# Side-chain changes in a minibinder against a 4VR domain protein

The starting design is an 84-residue helical minibinder, and its target is a 4-vinyl reductase 4VR domain-containing protein, possibly just one domain of it.

Target sequence: MIEKVGYFLGKLVKVEDGLSGLKKGFEKFFNELKEFQDFEFSAKITEDKLITKSKCPIHKYFGFYCDKFCLSFVEGFARAYGVTKVRRVERQPKSDYCVFEFEI

Starting binder: DDKINEDDEEEFIKKFIRSVIKKLKEVLKNHDKQTKEQLQEVLAFAMFLFAALRIAAKKNGDKELEEFIKELEDIIKKLKEILK

Structure prediction before any mutation:
């Protein structure tokens, strides 16, 4: 269910496919979320990988979301852009940031 | 030749959104029967849906999407009060 939510929300935001499109989609999506909360978000494409870095208060309000659902949501969001390889490299609170890597 | 496929996809997404909003309202009505963790998950869904709908509404100016956004604002406000 969470993956499907991510997929449909990714499709709602999508302008173009691929890693470049996904970067823009995440940037737009997190920009809107900043209106609710103090989110930090950045993304870059390096050597056929999209790397995202985020800092958010989700663990304060949604502790088990980070443990159980965040990766699934991100996987679904990425799938809407044709991006199927997703890894969570770092996560809060052990790291200062959540870091994901995306590949086609 | 499939002129309706794009309209059909939009219809499915709106149907999905209506279904999610209905479920969120049911959870809010029965919040005493939910765990704090369940209510936190519901709030996260509501916030994510709200963000995506605002982006979509800016593209199209769709009145139905604007109505969904207003419903979600109310749901989010109530959930934050319950969880504070």
């Amino acid at each position: 269910m969470i993956e499907k939510v991510g997929y449909f929300l990714g499709k709602l935001v999508k302008v173009e496919d691929g890693l470049s499109g996904l970067k823009k989609g995440f940037e737009k999506f997190f920009n809107e979320l900043k209106e609710f909360q103090d989110f930090e978000f950045s993304a870059k494409i390096t050597e056929d990988k999209l790397i995202t870095k985020s800092k958010c208060p989700i663990h304060k309000y949604f502790g088990f979301y980070c443990d159980k659902f965040c990766l699934s949501f991100v996987e679904g969001f990425a799938r809407a852009y044709g991006v199927t390889k997703v890894r969570r490299v770092e996560r809060q609170p052990k790291s200062d940031y959540c870091v994901f890597e995306f590949e086609i | 030749d499939d002129k309706i496929n794009e309209d059909d996809e939009e219809e499915f997404i709106k149907k999905f959104i209506r279904s999610v909003i209905k479920k969120l309202k049911e959870v809010l009505k029965n919040h005493d029967k939910q765990t704090k963790e369940q209510l936190q998950e519901v709030l996260a869904f509501a916030m994510f849906l709200f963000a995506a709908l605002r982006i979509a509404a800016k593209k199209n100016g769709d009145k139905e999407l604007e109505e969904f956004i207003k419903e979600l604002e109310d749901i989010i406000k109530k959930l934050k009060e319950i969880l504070k």

The binder's second helix makes most of the interface. Its Gln40 lies against target Tyr61 and Phe62, its Phe48 and Ala51 meet target Phe29 and Leu33, and its Arg54 and Lys58 form salt bridges with target Glu32. Helix 1 runs alongside, covering target Val5, Phe8 and Leu12, while helix 3 brings Ile76 to target Phe36.

All structures and changes in binding here are computed, and none is measured. Each step mutates the binder and compares it with the template, meaning the best design so far.

## Step 1: Lys80→Gln

Here's what Lys80→Gln does to this binder: it leaves predicted affinity about the same. The lysine, on helix 3, only grazes target Phe36 and Gln37, and glutamine makes no lasting contact, so there is probably little to lose. The template keeps Lys80.

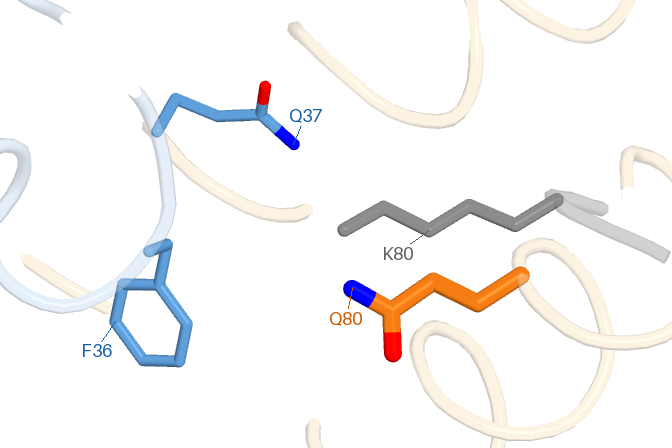
Lys80→Gln near target Phe36 and Gln37, with the old side chain gray, the new one orange and target residues blue. Throughout, dashed lines are the polar contacts of just the one model drawn; the text counts only contacts that most of the models share.

## Step 2: Gln40→Phe

In terms of binding the target, Gln40→Phe is predicted to make the binder superior to the template. Glutamine rests on target Tyr61 and Phe62, and phenylalanine on Tyr61 alone, but a nonpolar ring plausibly suits this aromatic patch better than an amide. Elsewhere, binder Phe16 picks up target Lys4, and binder Leu49 reaches target Leu9. Phe40 is carried forward.

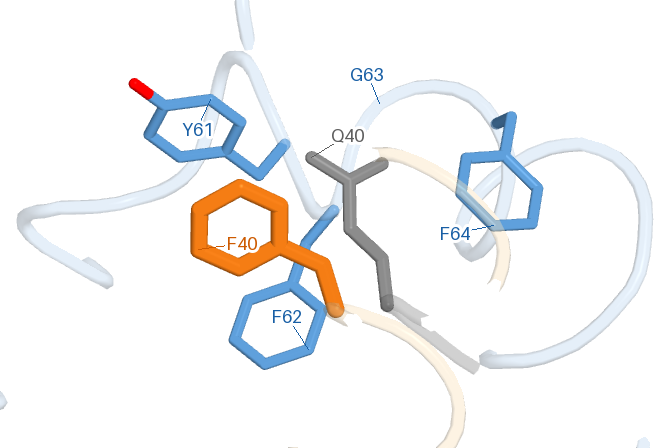
Gln40→Phe beside target Tyr61, Phe62, Gly63 and Phe64.

## Step 3: Ala52→Gln and Ala56→Met

It would seem that Ala52→Gln with Ala56→Met leaves computed affinity far lower. In the template, Ala52 sits against target Leu9 and Phe29, and Ala56 against target Leu12. The variant cannot be placed reliably on the target. My suspicion is that a larger, polar glutamine fits badly between hydrophobic side chains, though neither mutation is tested alone. Both are dropped.

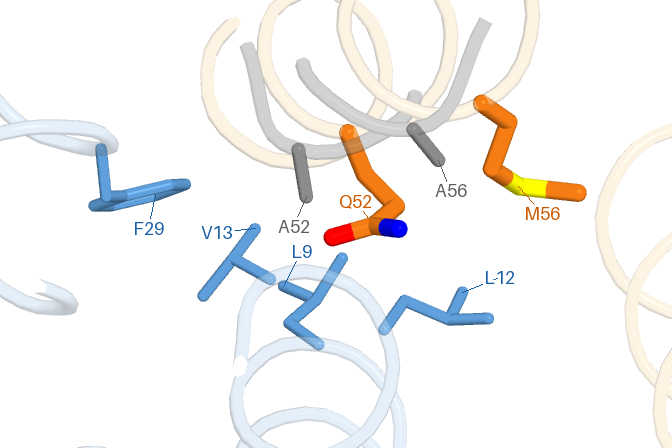
Ala52→Gln and Ala56→Met with target Leu9, Leu12, Val13 and Phe29.

## Step 4: Phe12→Glu and Ile55→Val

Here's what Phe12→Glu and Ile55→Val do together: they raise predicted affinity. Binder position 12 touches target Phe8 with either side chain. Val55, one carbon smaller than isoleucine, keeps target Val13, Lys28 and Glu32 but no longer reaches Phe29. The smaller residue may let the helix settle more comfortably, but the contacts don't really explain the gain. Both mutations enter the template.

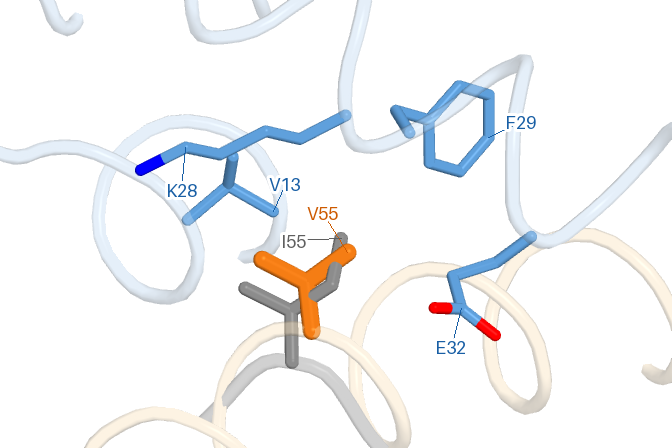
Ile55→Val among target Val13, Lys28, Phe29 and Glu32.

## Step 5: Arg54→His

For binding the target, Arg54→His is expected to make the design far inferior to the template. Arginine lies along target Glu32 and forms salt bridges with it and Glu35, whereas the histidine variant has no dependable binding mode. Histidine is shorter and mostly neutral, so it may lack the reach or charge that suits this acidic patch. Arg54 stays.

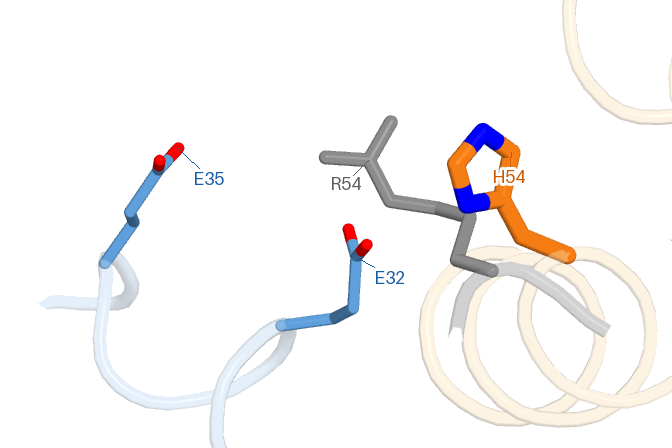
Arg54→His opposite target Glu32 and Glu35.

## Step 6: Glu37→Ile and Met47→Tyr

It would seem that Glu37→Ile with Met47→Tyr leaves modelled affinity lower. Binder Glu37 has a backbone hydrogen bond to target Tyr65, while isoleucine makes no consistent contact. The flexible Met47 touches target Leu33, Phe36 and Gln37, and the stiffer tyrosine keeps only Phe36. Binder Phe45 also loses target Phe69, and binder Ile76 loses target Phe36, suggesting a wider disturbance. The pair is discarded.

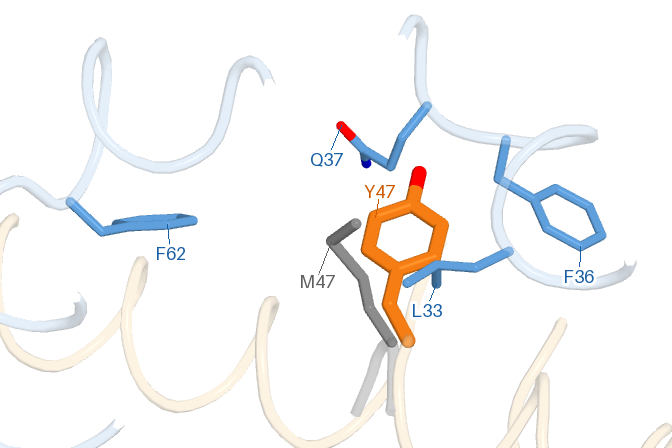
Met47→Tyr with target Leu33, Phe36, Gln37 and Phe62.

## Step 7: Glu37→Asp and Ile76→Thr

Here's what Glu37→Asp and Ile76→Thr do to this binder: they lower predicted affinity sharply. The template has Glu37 making its backbone hydrogen bond to target Tyr65 and Ile76 leaning on target Phe36. Aspartate keeps the charge on a shorter arm, and threonine offers an aromatic ring less nonpolar surface. With no trustworthy complex for the variant, I can't say which matters. Neither is kept.

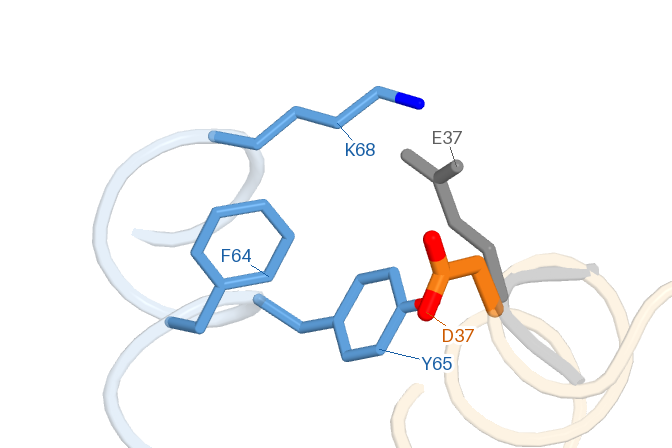
Glu37→Asp, with the variant laid onto the earlier design's pose, near target Phe64, Tyr65 and Lys68.

## Step 8: Asp1→Asn and Lys59→Arg

In terms of computed binding, Asp1→Asn with Lys59→Arg puts the binder ahead of the template. Binder residue 1 has no stable target contact in either form. Lys59 donates hydrogen bonds to the backbone of target Leu12, Val13 and Lys14; arginine keeps those to Leu12 and Val13 and also rests on target Val15. Its broad guanidinium group can bond and pack at once, which may help, although the mutations aren't separated. Both go forward.

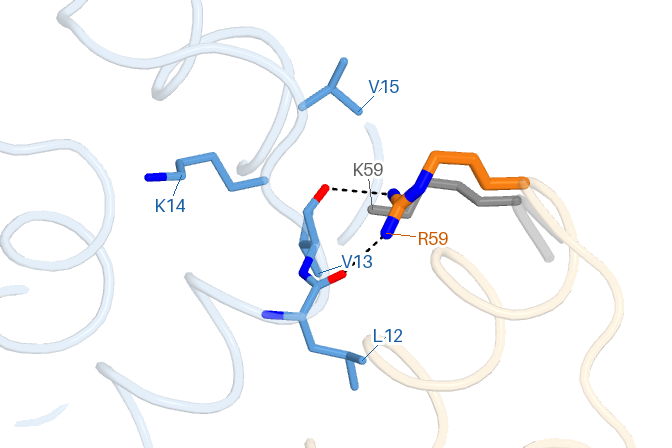
Lys59→Arg beside target Leu12, Val13, Lys14 and Val15.

## Step 9: Phe45→Ile, Phe50→His, Arg54→Lys and Ala56→Lys

It would seem that Phe45→Ile, Phe50→His, Arg54→Lys and Ala56→Lys together leave predicted affinity higher. Ile45 keeps target Phe69 and trades target Val5 for Ile2. His50 remains on target Phe36, and Lys56 on target Leu12. No one mutation can take the credit, and all four join the template.

Lys54 still lies against target Glu32 but loses arginine's salt bridges, so their loss alone is unlikely to explain step 5; a long, positive side chain may be enough. Likewise, room for lysine at binder position 56 points toward Gln52 as the trouble in step 3.

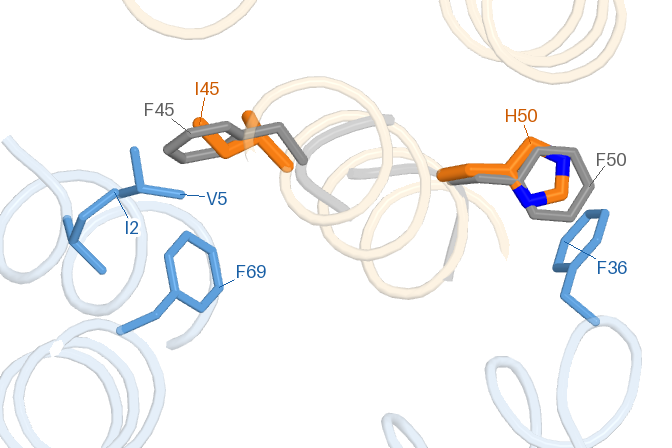
Phe45→Ile and Phe50→His with target Ile2, Val5, Phe36 and Phe69.

## Step 10: Glu9→Gln and Ala51→Leu

Here's what Glu9→Gln and Ala51→Leu do: they greatly lower expected affinity. Binder Glu9 forms a salt bridge with target Lys11, which neutral glutamine cannot do. Ala51 tucks against target Phe29, Glu32 and Leu33, where leucine may be too big. Either could contribute, and there is no convincing bound structure to inspect. The template is unchanged.

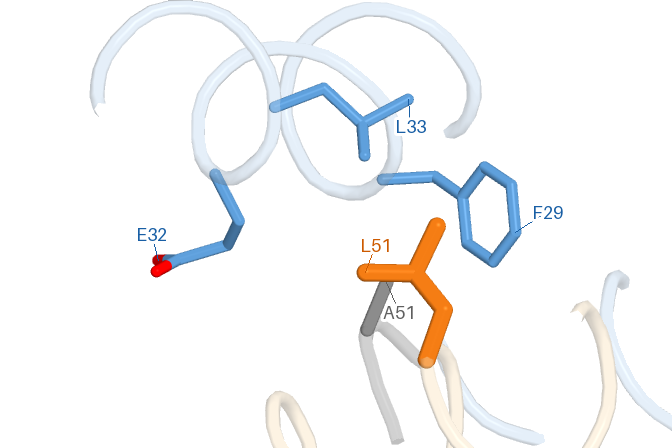
Ala51→Leu facing target Phe29, Glu32 and Leu33.

## Step 11: Ile13→Lys and Phe40→Pro

As for binding the target, Ile13→Lys with Phe40→Pro is predicted to make the binder inferior to the template. Lys13 keeps isoleucine's contacts with target Phe8 and Leu12 but loses target Lys11, and the salt bridge from binder Glu9 to that lysine goes too, perhaps through repulsion between the lysines. Pro40, a residue that can strain a helix, meets target Phe64 and Tyr65 instead of Tyr61 and Phe62. New contacts from binder Ile17 and Lys80 apparently don't compensate, and the pair is set aside.

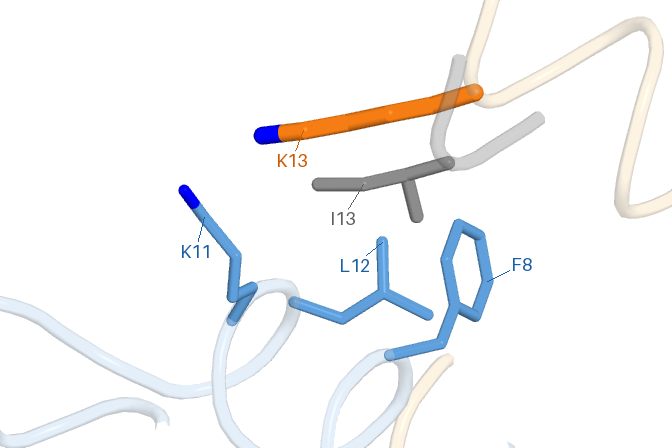
Ile13→Lys next to target Phe8, Lys11 and Leu12.

## Step 12: Lys15→Asp and Leu49→Ile

It would seem that Lys15→Asp with Leu49→Ile leaves computed affinity about where it was. The charge reversal falls at a position with no steady hold on the target, and Ile49 meets target Leu9 as leucine does. The interface probably sees little difference, and the template stands.

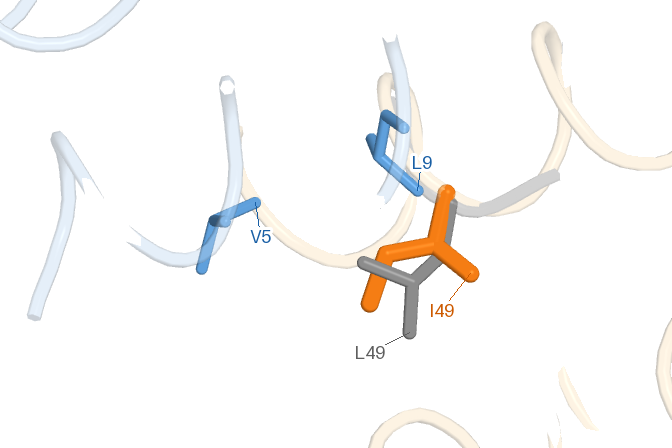
Leu49→Ile near target Val5 and Leu9.

## Step 13: Phe16→Ala and Phe40→Tyr

Here's what Phe16→Ala and Phe40→Tyr do to this binder: they lower modelled affinity. Phe16 spans target Lys4, Val5 and Phe8, while alanine reaches only Phe8. Binder Glu9, Glu12 and Ile13 also lose packing, though Ile17 and Ala52 gain some. Since Tyr40 retains target Tyr61 and Phe62, the missing ring on helix 1 looks the likelier cause. Neither mutation is adopted.

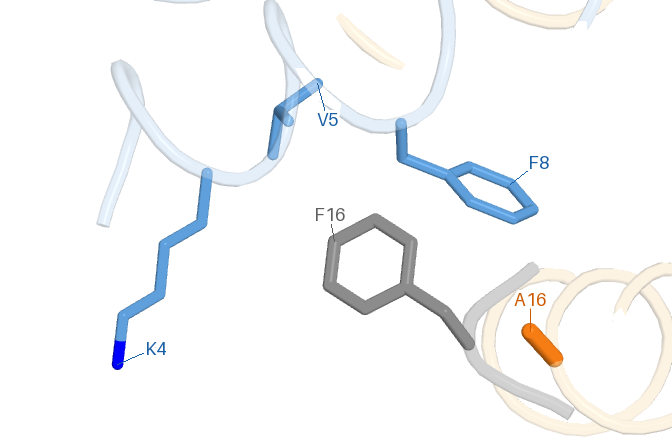
Phe16→Ala against target Lys4, Val5 and Phe8.

## Step 14: Phe48→Ala and Leu53→Val

In terms of predicted binding, Phe48→Ala with Leu53→Val leaves the binder on par with the template. Phe48 touches target Phe29, Leu33, Phe69 and Phe73, and alanine keeps only Phe29 and Phe73. Val53 all but lets go of target Leu12, and binder Glu41 loses target Phe69. The contacts don't explain why so much lost packing costs so little. The template keeps Phe48 and Leu53.

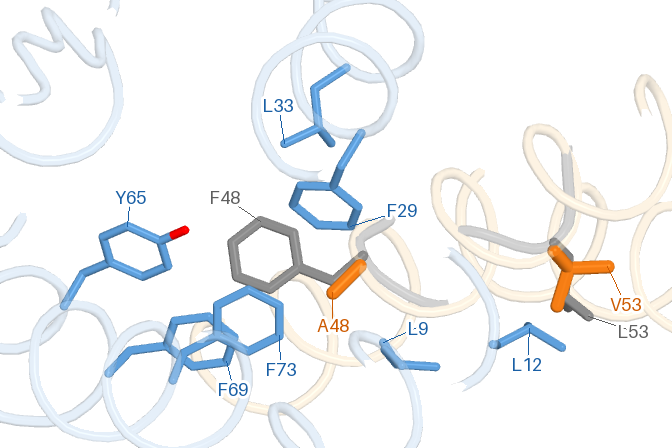
Phe48→Ala and Leu53→Val with target residues including Leu12, Phe29, Leu33, Phe69 and Phe73.

## Step 15: Ala44→Met and Lys80→Arg

It would seem that Ala44→Met with Lys80→Arg leaves expected affinity essentially unchanged. Met44 keeps alanine's contact with target Phe69 and extends to target Ile58. Where Lys80 just brushes target Phe36, arginine lies against it and hydrogen-bonds to its backbone. The cost of ordering long, flexible side chains may offset these additions. Neither is carried forward.

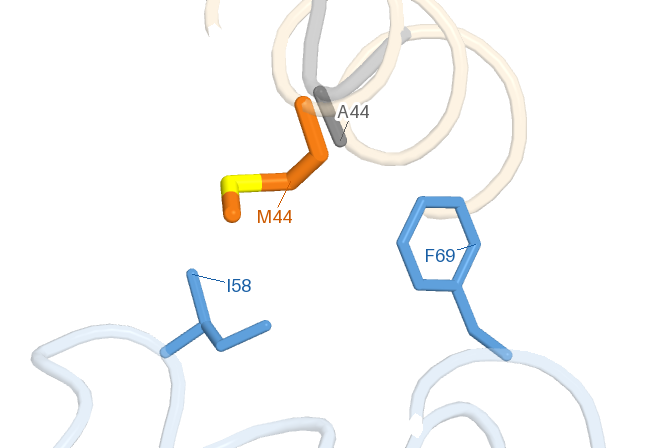
Ala44→Met beside target Ile58 and Phe69.

## Step 16: Ala51→Trp

Here's what Ala51→Trp does to this binder: it lowers predicted affinity drastically. Alanine's methyl group fits against target Phe29, Glu32 and Leu33, and with an indole there no credible complex emerges. This mutation comes alone and agrees with the leucine in step 10, so I infer that the site has little spare room. Ala51 stays.

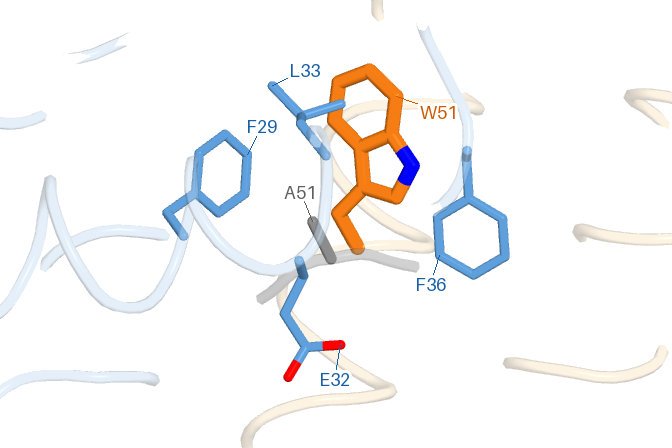
Ala51→Trp with target Phe29, Glu32, Leu33 and Phe36.

## The final design and what the target wants

The best design is the one from step 9. It carries Asp1→Asn, Phe12→Glu, Gln40→Phe, Phe45→Ile, Phe50→His, Arg54→Lys, Ile55→Val, Ala56→Lys and Lys59→Arg. It is predicted to bind far better than the start, with a confidently modelled interface.

Final binder: NDKINEDDEEEEIKKFIRSVIKKLKEVLKNHDKQTKEQLFEVLAIAMFLHAALKVKAKRNGDKELEEFIKELEDIIKKLKEILK

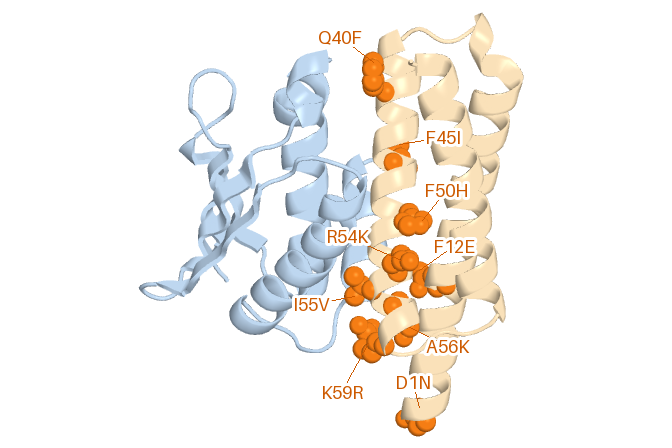
The whole final complex, with the target pale blue, the binder pale orange and side chains that differ from the start as orange spheres.

The predictions favor a largely nonpolar face on binder helix 2, with small residues where it meets target Phe29. That means alanine at 51 and probably at 52, with valine accepted at 55. They favor phenylalanine at binder position 40, beside target Tyr61, the only gain traced to a single mutation. Paired mutations suggest, less firmly, keeping binder Met47 and Ile76 near target Phe36, Glu37 early in helix 2, and Ile13 and Phe16 over target Phe8, with binder Glu9 opposite target Lys11.

Toward the end of helix 2, the favored designs have long, positive side chains: lysine or arginine at 54 by target Glu32, and arginine at 59 against the backbone of target Leu12 and Val13. Contact alone is a weak guide, since the variants that shrink binder Phe48 or enlarge Ala44 hardly shift predicted binding. The predictions argue most clearly against bulk at binder position 51 and histidine at 54, and more tentatively against glutamine at 52, proline at 40, lysine at 13 and removing the ring at 16.